# How a nanobody fits the helical face of a Ligilactobacillus phage protein

The starting design is a 116-residue nanobody (VHH) that lays all three CDR loops, plus some framework, against a mostly helical surface of a phage protein from Ligilactobacillus.

Target sequence: MAYEIKLLIDGEKKTYVRNEPPMLIDMTNAMKYQAHQIKMYNKKDGLTDKDLDQQQKDFAMIASSFWHKQFSEKAFIAGADQESMDVLYKVIGDSLGTSDDEEQSADKSDDGKADRESARTN

Starting nanobody: QVQLQESGGGLVQAGGSLRLSCAASGNISRIFVMGWYRQAPGKEREFVAGIAPTLAAYADSVKGRFTISRDNAKNTVYLQMNSLKPEDTAVYYCAARDFLTLEHYWGQGTQVTVSS

Predicted structure:
């Protein structure tokens, strides 16, 4: 499964490609992100600037690492738009084994589609 | 744009159990954390439990008694409440948070009343 992300860099939309599924480092990074997010959820409505900075740092770290440092964290922060963030959300979900995977698809269908064997099952 | 519907509240004796459900619908593709808050009369709303894809957290007052779980196929979060105490009496609200904007979406709440 290939992952493509577009960033605005030097006035130009550049496309970066990752061909491999999430690896151990990507899984670990996603787990760190989720730990920070659940901690922020505990804070009722009291999010701080520090919490928002942590979220941005998490996104940038995950993205730069996932695409093999083809772009810096700073470049991601400056160049990612909403479509970039939608791709990153999918990457985070895939890294945790919870995105649009075979288990959810199997509940919708009885046809036994081949993609049930995704990396999540190993 | 996210709708949350709670169910499962009611009246129960101390020591009893209830299971709350929260079904999410609408634009749920960006919901990363879901969970439960509660508000007793005259008190501020307080965190009860939250669940991310593979991690859950609990308020100290409910640890060991409450269990949060998630059914991704049904976009539903559950709160199993065991060993209930009168101080657990509250309106329980389901809440979800957009992963990017951190905006909260709230359900309408379900009453839990624990009698002695």
């Amino acid at each position: 499964m290939a992952y493509e992300i577009k960033l605005l860099i030097d006035g130009e939309k550049k496309t970066y490609v990752r061909n491999e599924p999430p690896m151990l480092i990507d899984m670990t990074n996603a787990m760190k992100y989720q730990a920070h997010q659940i901690k922020m959820y505990n804070k009722k409505d009291g999010l701080t600037d520090k919490d928002l900075d942590q979220q941005q740092k998490d996104f940038a770290m995950i993205a730069s690492s996932f695409w093999h440092k083809q772009f810096s964290e700073k470049a991601f922060i400056a160049g990612a738009d909403q479509e970039s963030m939608d791709v990153l959300y999918k990457v985070i979900g895939d890294s945790l084994g919870t995105s649009d995977d075979e288990e959810q698809s199997a509940d919708k269908s009885d046809d036994g589609k081949a993609d049930r064997e995704s990396a999540r099952t190993n | 744009q996210v709708q949350l519907q709670e169910s499962g509240g009611g009246l129960v004796q101390a020591g009893g159990s209830l299971r709350l459900s929260c079904a999410a619908s609408g634009n749920i593709s960006r919901i990363f954390v879901m969970g439960w808050y509660r508000q007793a009369p005259g008190k501020e709303r307080e965190f009860v439990a939250g669940i991310a894809p593979t991690l859950a957290a609990y308020a100290d007052s409910v640890k060991g008694r409450f269990t949060i779980s998630r059914d991704n196929a049904k976009n539903t979060v559950y709160l199993q409440m065991n060993s209930l105490k009168p101080e657990d009496t509250a309106v329980y609200y389901c809440a979800a948070r957009d992963f990017l904007t951190l905006e909260h979406y709230w359900g309408q709440g379900t009453q839990v009343t624990v009698s002695s």

Numbering runs sequentially along each chain, with no antibody scheme. All structures, gains, losses and neutral effects here are computational estimates, not measurements.

Target Tyr41 sits among binder Val33, Tyr37, Phe47 and Arg97, and hydrogen-bonds with the binder backbone at Gly35 and Ala95. CDR2 covers target Gln34 and Ile38 and reaches Leu96. In CDR3, Phe99 rests against target Phe59, Met85 and Tyr89. Each mutant is made from, and compared with, the best design so far, which I call the reference.

## The loops along target Gln34 to Tyr41

I31V+L55I+A96M renders the binder far less sticky toward the target in the prediction. In CDR1, Val31 trades a backbone hydrogen bond to target Tyr89 for packing against Tyr89 and Ile92. In CDR2, Ile55 keeps the leucine's partners, while Met96 in CDR3 finds no lasting contact. The pose moves, and binder Phe32 comes away from target Tyr33, Gln34 and Gln37. That rearrangement may matter more than any local change.

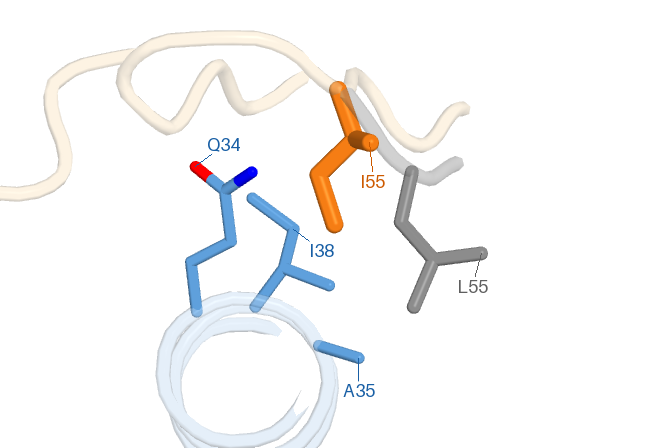
L55I beside target Gln34, Ala35 and Ile38, with the old side chain gray, the new one orange and target residues blue. In every panel, a dashed line is a polar contact in that particular model; the text goes by what most predictions agree on, which may be fewer bonds.

For mutant R97Y+F99S+L100R, predicted target binding is greatly diminished. There is no reliable pose, so only the old contacts can guide us. These CDR3 positions supply a hydrogen bond to the target Met40 backbone and packing against Phe59, Met85 and Tyr89. A small serine and a charged arginine plausibly cover that greasy patch poorly.

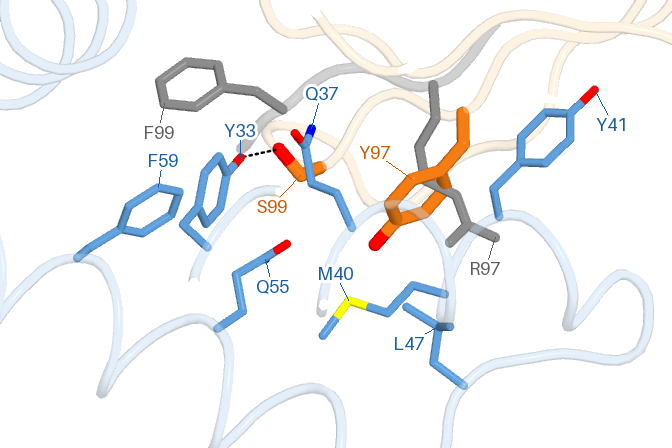
F99S and R97Y with target residues including Met40, Tyr41 and Phe59.

F32S+R97L+H104Y: a better binder by prediction, and the new reference. Binder Phe32 spreads over target Tyr33, Gln34, Gln37, Ile92 and Leu96, whereas Ser32 simply hydrogen-bonds to Gln37, a natural pairing of hydroxyl and amide. Binder Leu97 gives up the arginine's bond to target Met40 but stays against Tyr41. Further along CDR3, Tyr104 bonds to the target Tyr41 backbone and leans on Tyr41 and Lys44, where histidine only grazes Tyr41. In the adjusted pose, the backbone of binder Trp36 also bonds to target Tyr41. A closer fit around that tyrosine may explain the gain, though no substitution is isolated.

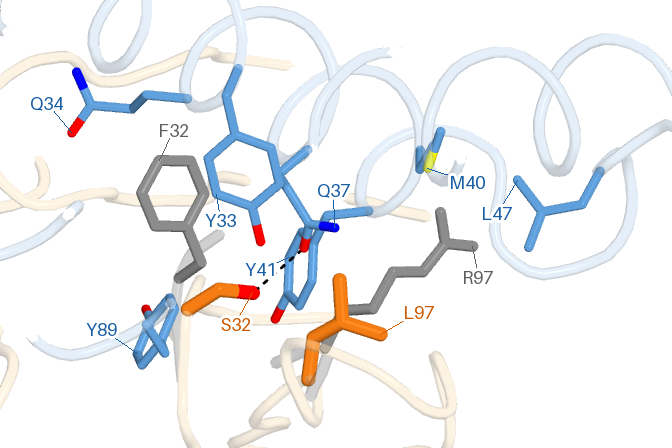
F32S and R97L with target residues including Tyr33, Gln37, Met40 and Tyr41.

The computed effect of S32F+T54S+L97Y on binding is strongly negative. No dependable pose emerges. The mutant removes the binder Ser32 hydroxyl facing target Gln37, trims the CDR2 threonine that bonds to target Gln34, and puts a ring beside target Tyr41. Both mutants with binder Tyr97 fare badly, which suggests crowding, but each has other substitutions too.

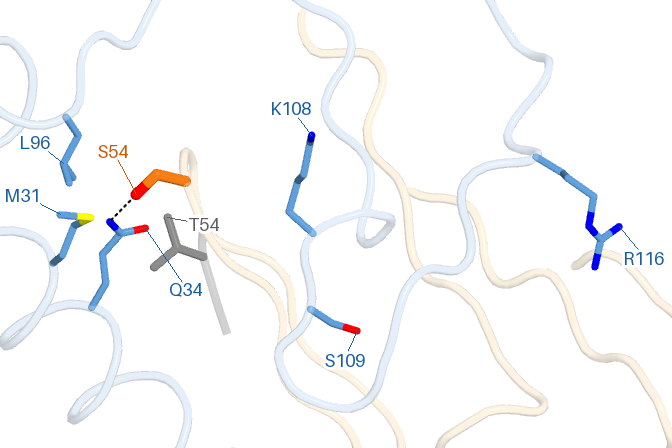
T54S with target residues including Met31, Gln34 and Leu96.

## The patch around target Tyr89, Ile92 and Leu96

S29R+P53W+Y104V is predicted to make the binder stickier, and all three substitutions carry into the reference. In CDR2, Pro53 touches target Gln34, Leu96 and Thr98. Trp53 keeps these, extends to target Tyr33, Tyr89 and Ile92, and adds a backbone hydrogen bond to Gln34. The broad indole seems well suited to bridging this largely nonpolar surface. In CDR1, Arg29 lies against target Tyr89, which serine hardly reaches.

There are costs: binder Val104 loses the tyrosine's contacts, and the shifted pose breaks a salt bridge from binder Arg30 to target Asp86. Trp53 is a tempting explanation, but the result belongs to the whole set.

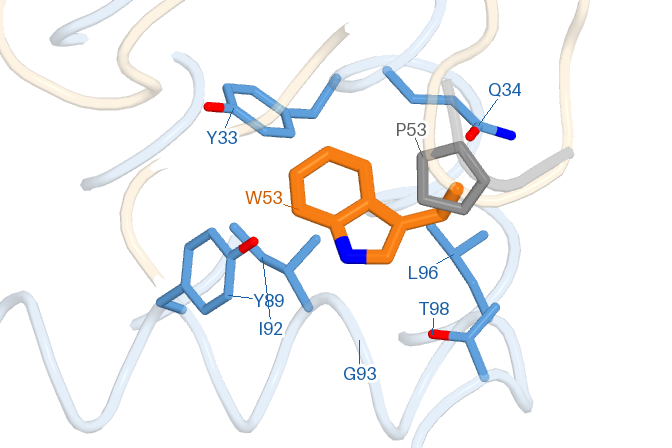
P53W among target Tyr33, Gln34, Tyr89, Ile92, Gly93, Leu96 and Thr98.

In mutant R29S+R30S+W53F, modelled binding is sharply diminished. Binder Phe53 covers much of the tryptophan's patch but misses target Tyr33. Binder Ser29 swaps packing against target Tyr89 for a hydrogen bond to Asp86, and binder Ser30 has no stable partner. As the pose changes, binder Phe99 also loses its backbone bond to target Tyr33, so looser coverage of the target's aromatic residues may be responsible.

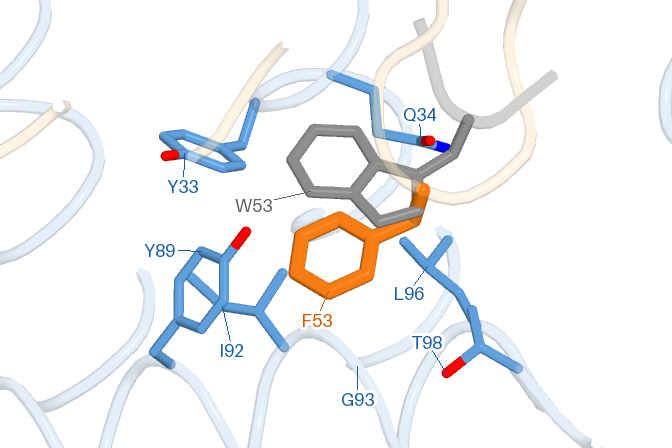
W53F with target residues including Tyr33, Tyr89, Ile92 and Leu96.

I31L+M34L+F99D: a much worse binder, as computed. Binder Leu31 loses the backbone bond to target Tyr89, and binder position 34 remains marginal. Binder Asp99 hydrogen-bonds to target Tyr33, Gln37 and Gln55 and still touches Phe59 and Tyr89, but leaves Met85. Burying a carboxylate means stripping away its water, and the new bonds may not repay that cost.

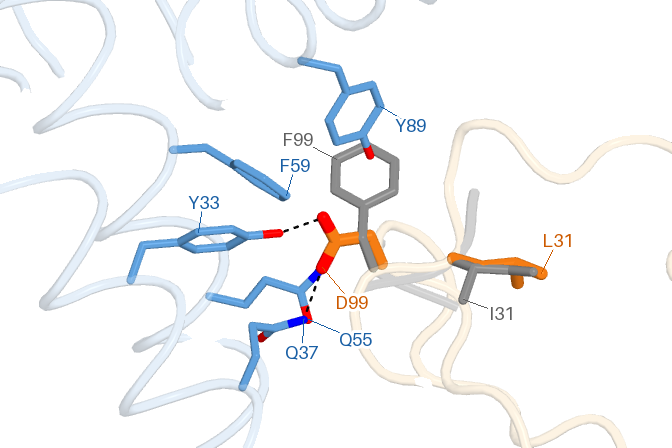
F99D and I31L near target Tyr33, Gln37, Gln55, Phe59 and Tyr89, with the old binder laid onto the new pose.

The expected effect of W53I+L55F+L97S on binding is heavily negative. Binder Ile53 keeps its packing only with target Leu96 and Thr98. Binder Ser97 loses target Gln37 and scarcely reaches Tyr41, while the larger Phe55 in CDR2 covers the same residues as leucine. The likely problem is lost nonpolar contact in separate parts of the interface.

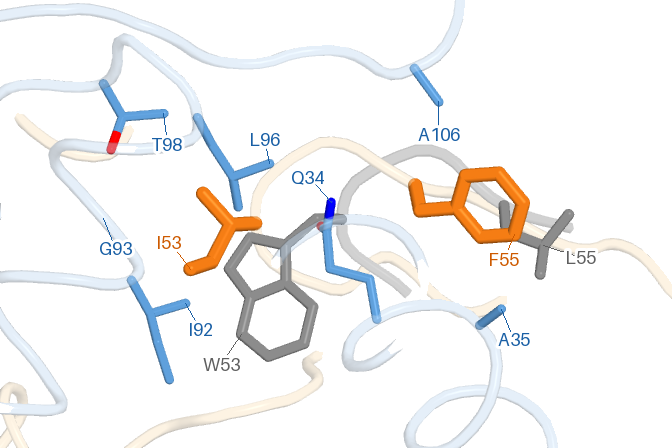
W53I and L55F with target residues including Gln34, Ala35, Ile92 and Leu96.

## The cradle for target Tyr41 and its flanking loops

R29Y+V33Q+G50Y leaves the binder far less sticky in the model. It has no trustworthy placement. In the reference, binder Val33 nestles against target Gln37, Ile38 and Tyr41, with binder Gly50 just within reach of the latter two. A longer polar side chain and a bulky ring could overfill that space.

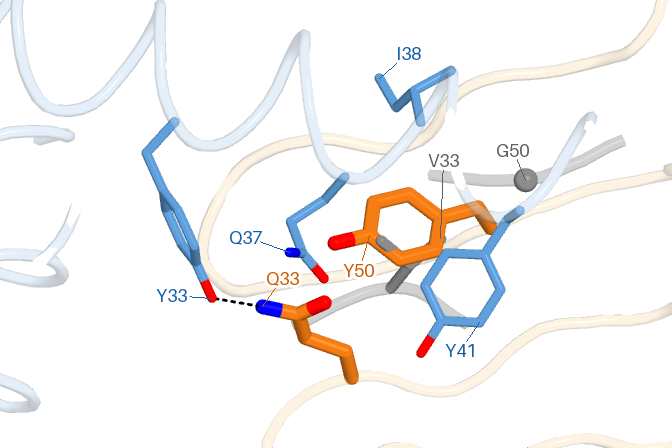
V33Q and G50Y beside target Tyr33, Gln37, Ile38 and Tyr41.

Mutant T54R+L97P+F99L has severely diminished predicted binding. Its pose is unresolved, so any explanation is tentative. Arginine removes the threonine hydroxyl facing target Gln34, proline constrains the CDR3 backbone beside target Tyr41, and leucine offers target Phe59 and Tyr89 no aromatic face.

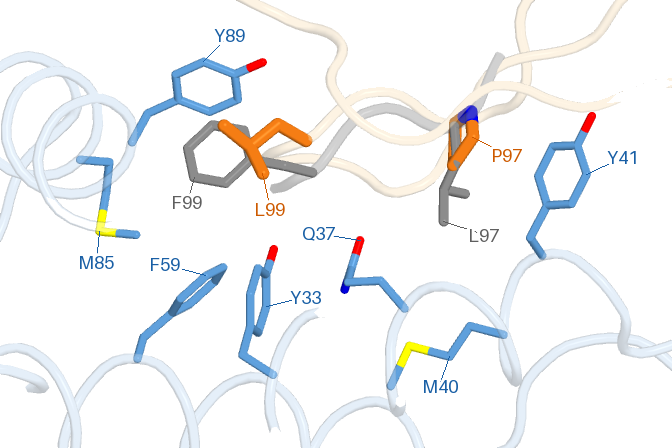
F99L and L97P laid onto the earlier design's pose, with target residues including Gln37, Tyr41, Phe59 and Tyr89.

W53A+A56P+A95Y: a far poorer binder in the prediction. Again the complex is too uncertain to read. Alanine removes the indole spanning target Tyr33 to Leu96, and proline restricts CDR2 near target Ile38. Binder Ala95 lies directly against target Tyr41, where a tyrosine may not fit.

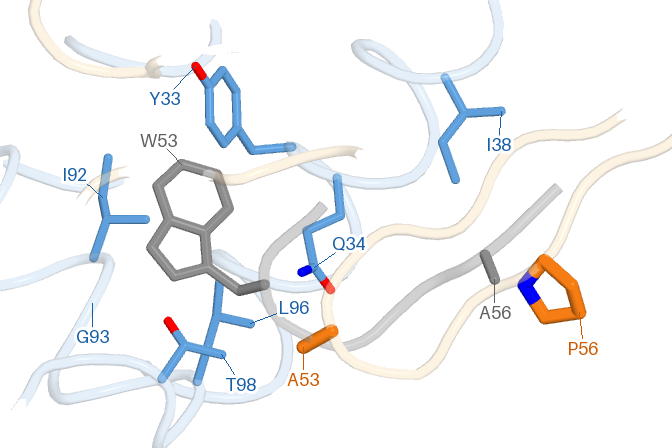
W53A and A56P with target residues including Tyr33, Gln34, Ile38 and Leu96.

The effect of R29A+W53L+A95E on modelled binding is strongly negative. Binder Leu53 retains the backbone bond to target Gln34, but its packing shrinks to Leu96, and binder Ala29 only brushes target Tyr89. Binder Glu95 still touches and hydrogen-bonds to target Tyr41, although the pose moves and the bond from binder Trp36 disappears. The salt bridge from binder Arg30 to target Asp86 returns, apparently without making up for these losses.

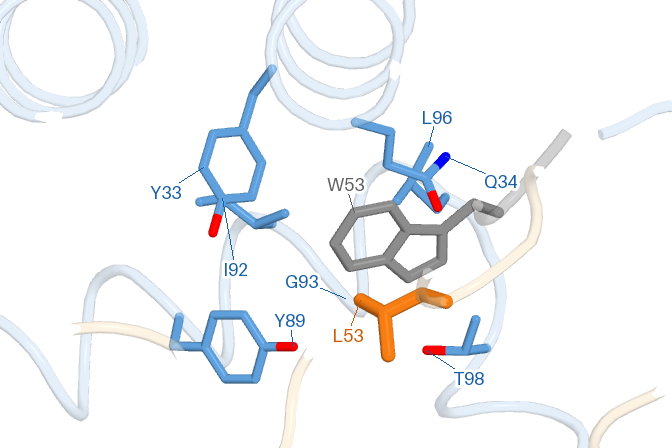
W53L with target residues including Tyr33, Gln34, Tyr89 and Leu96.

W53Y+A95I+L100K is expected to render the binder much less sticky. No convincing pose is available to explain why. Tyrosine is smaller than the indole it replaces, isoleucine adds branched bulk beside target Tyr41, and lysine brings charge where binder Leu100 meets target Phe59 and Met85. Any of these could contribute.

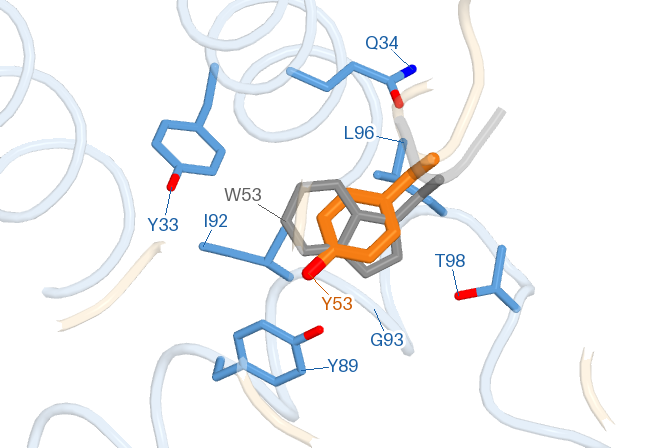
W53Y laid onto the earlier design's pose, with target residues including Tyr33, Tyr89, Ile92 and Leu96.

## The CDR3 tip and CDR1

With mutant G35A+F99K+L102T, computed binding is greatly diminished. The binder's position cannot be assigned with confidence. Alanine adds a methyl where the binder Gly35 backbone bonds to target Tyr41. The other substitutions make CDR3 more polar, which probably suits neither the target Phe59 patch nor target Met40 and Leu47, both partners of binder Leu102.

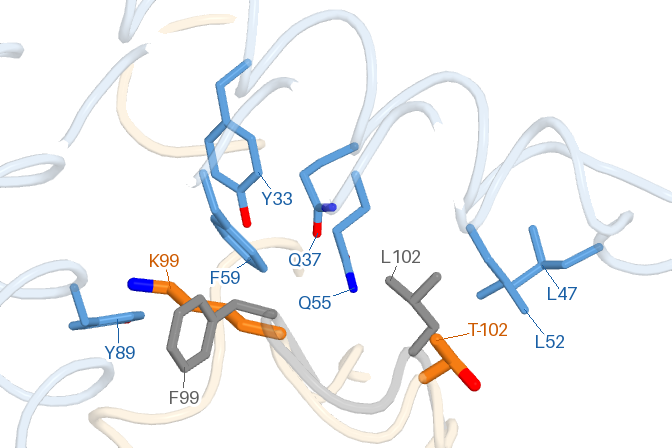
F99K and L102T laid onto the earlier design's pose, with target residues including Leu47, Gln55, Phe59 and Tyr89.

R29S+S32T+W53F: a much weaker binder, by prediction. Binder Thr32 fails to keep the serine's hydrogen bond to target Gln37, despite having a hydroxyl. Binder Ser29 hardly meets target Tyr89, and binder Phe53 again misses target Tyr33. Both Phe53 mutants also carry R29S, so the smaller ring cannot be separated from the missing arginine as a cause.

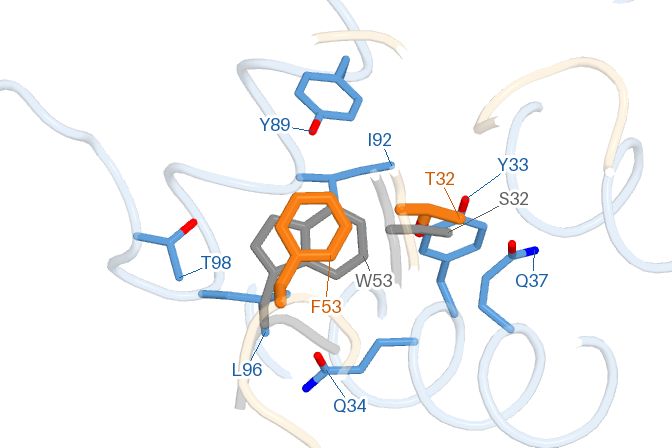
W53F and S32T with target residues including Tyr33, Gln34, Gln37 and Tyr89.

The predicted effect of R30K+F99Y+L102V on binding is about neutral, and the reference stays. Binder Tyr99 preserves the phenylalanine's contacts and adds a hydrogen bond to the target Met85 backbone, while binder Lys30 forms a salt bridge with target Asp86. Against that, binder Val102 loses target Gln55 and binder Arg29 leaves target Tyr89. The gains and losses may cancel, with CDR3 keeping its aromatic and aliphatic character.

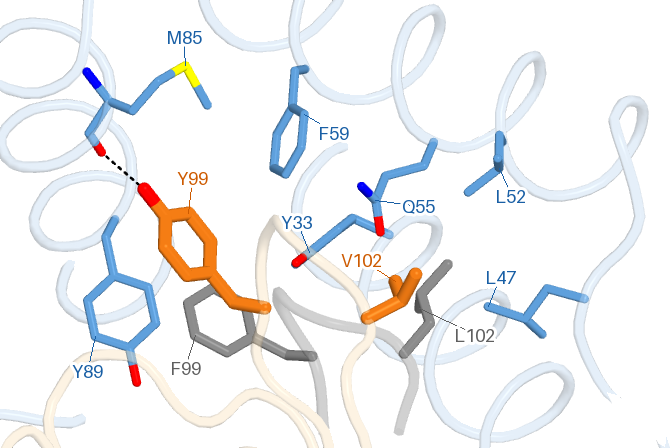
F99Y and L102V with target residues including Leu47, Gln55, Phe59 and Met85.

## The whole interface

The best design carries S29R+F32S+P53W+R97L+H104V relative to the start. It is predicted to bind far better, and its interface is modelled with confidence.

Final nanobody: QVQLQESGGGLVQAGGSLRLSCAASGNIRRISVMGWYRQAPGKEREFVAGIAWTLAAYADSVKGRFTISRDNAKNTVYLQMNSLKPEDTAVYYCAALDFLTLEVYWGQGTQVTVSS

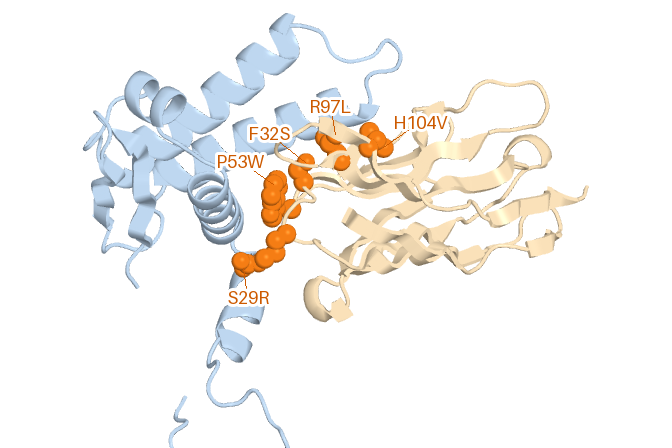
The whole final complex, with the target pale blue, the binder pale orange and side chains that differ from the start as orange spheres.

Because every mutant combines substitutions, preferences at single positions remain inferences. Around target Tyr41, the predictions favor a snug cradle on the binder: small Gly35 and Ala95, aliphatic Val33 and Leu97, and the framework aromatics Tyr37 and Phe47. They favor tryptophan at binder position 53, reaching from target Tyr33 to Ile92 and Leu96, together with binder Arg29 against target Tyr89. In CDR3, they favor phenylalanine or tyrosine at 99 for target Phe59, Met85 and Tyr89, with aliphatic neighbors at binder positions 100 and 102. Small hydroxyl side chains, binder Ser32 and Thr54, suit target Gln37 and Gln34.

The predictions argue against shrinking binder Trp53, crowding the cradle, or putting charged or small polar residues at the CDR3 tip. They also give little reason to trade packing for an extra hydrogen bond or a salt bridge to target Asp86, since both appear in mutants expected to bind far worse.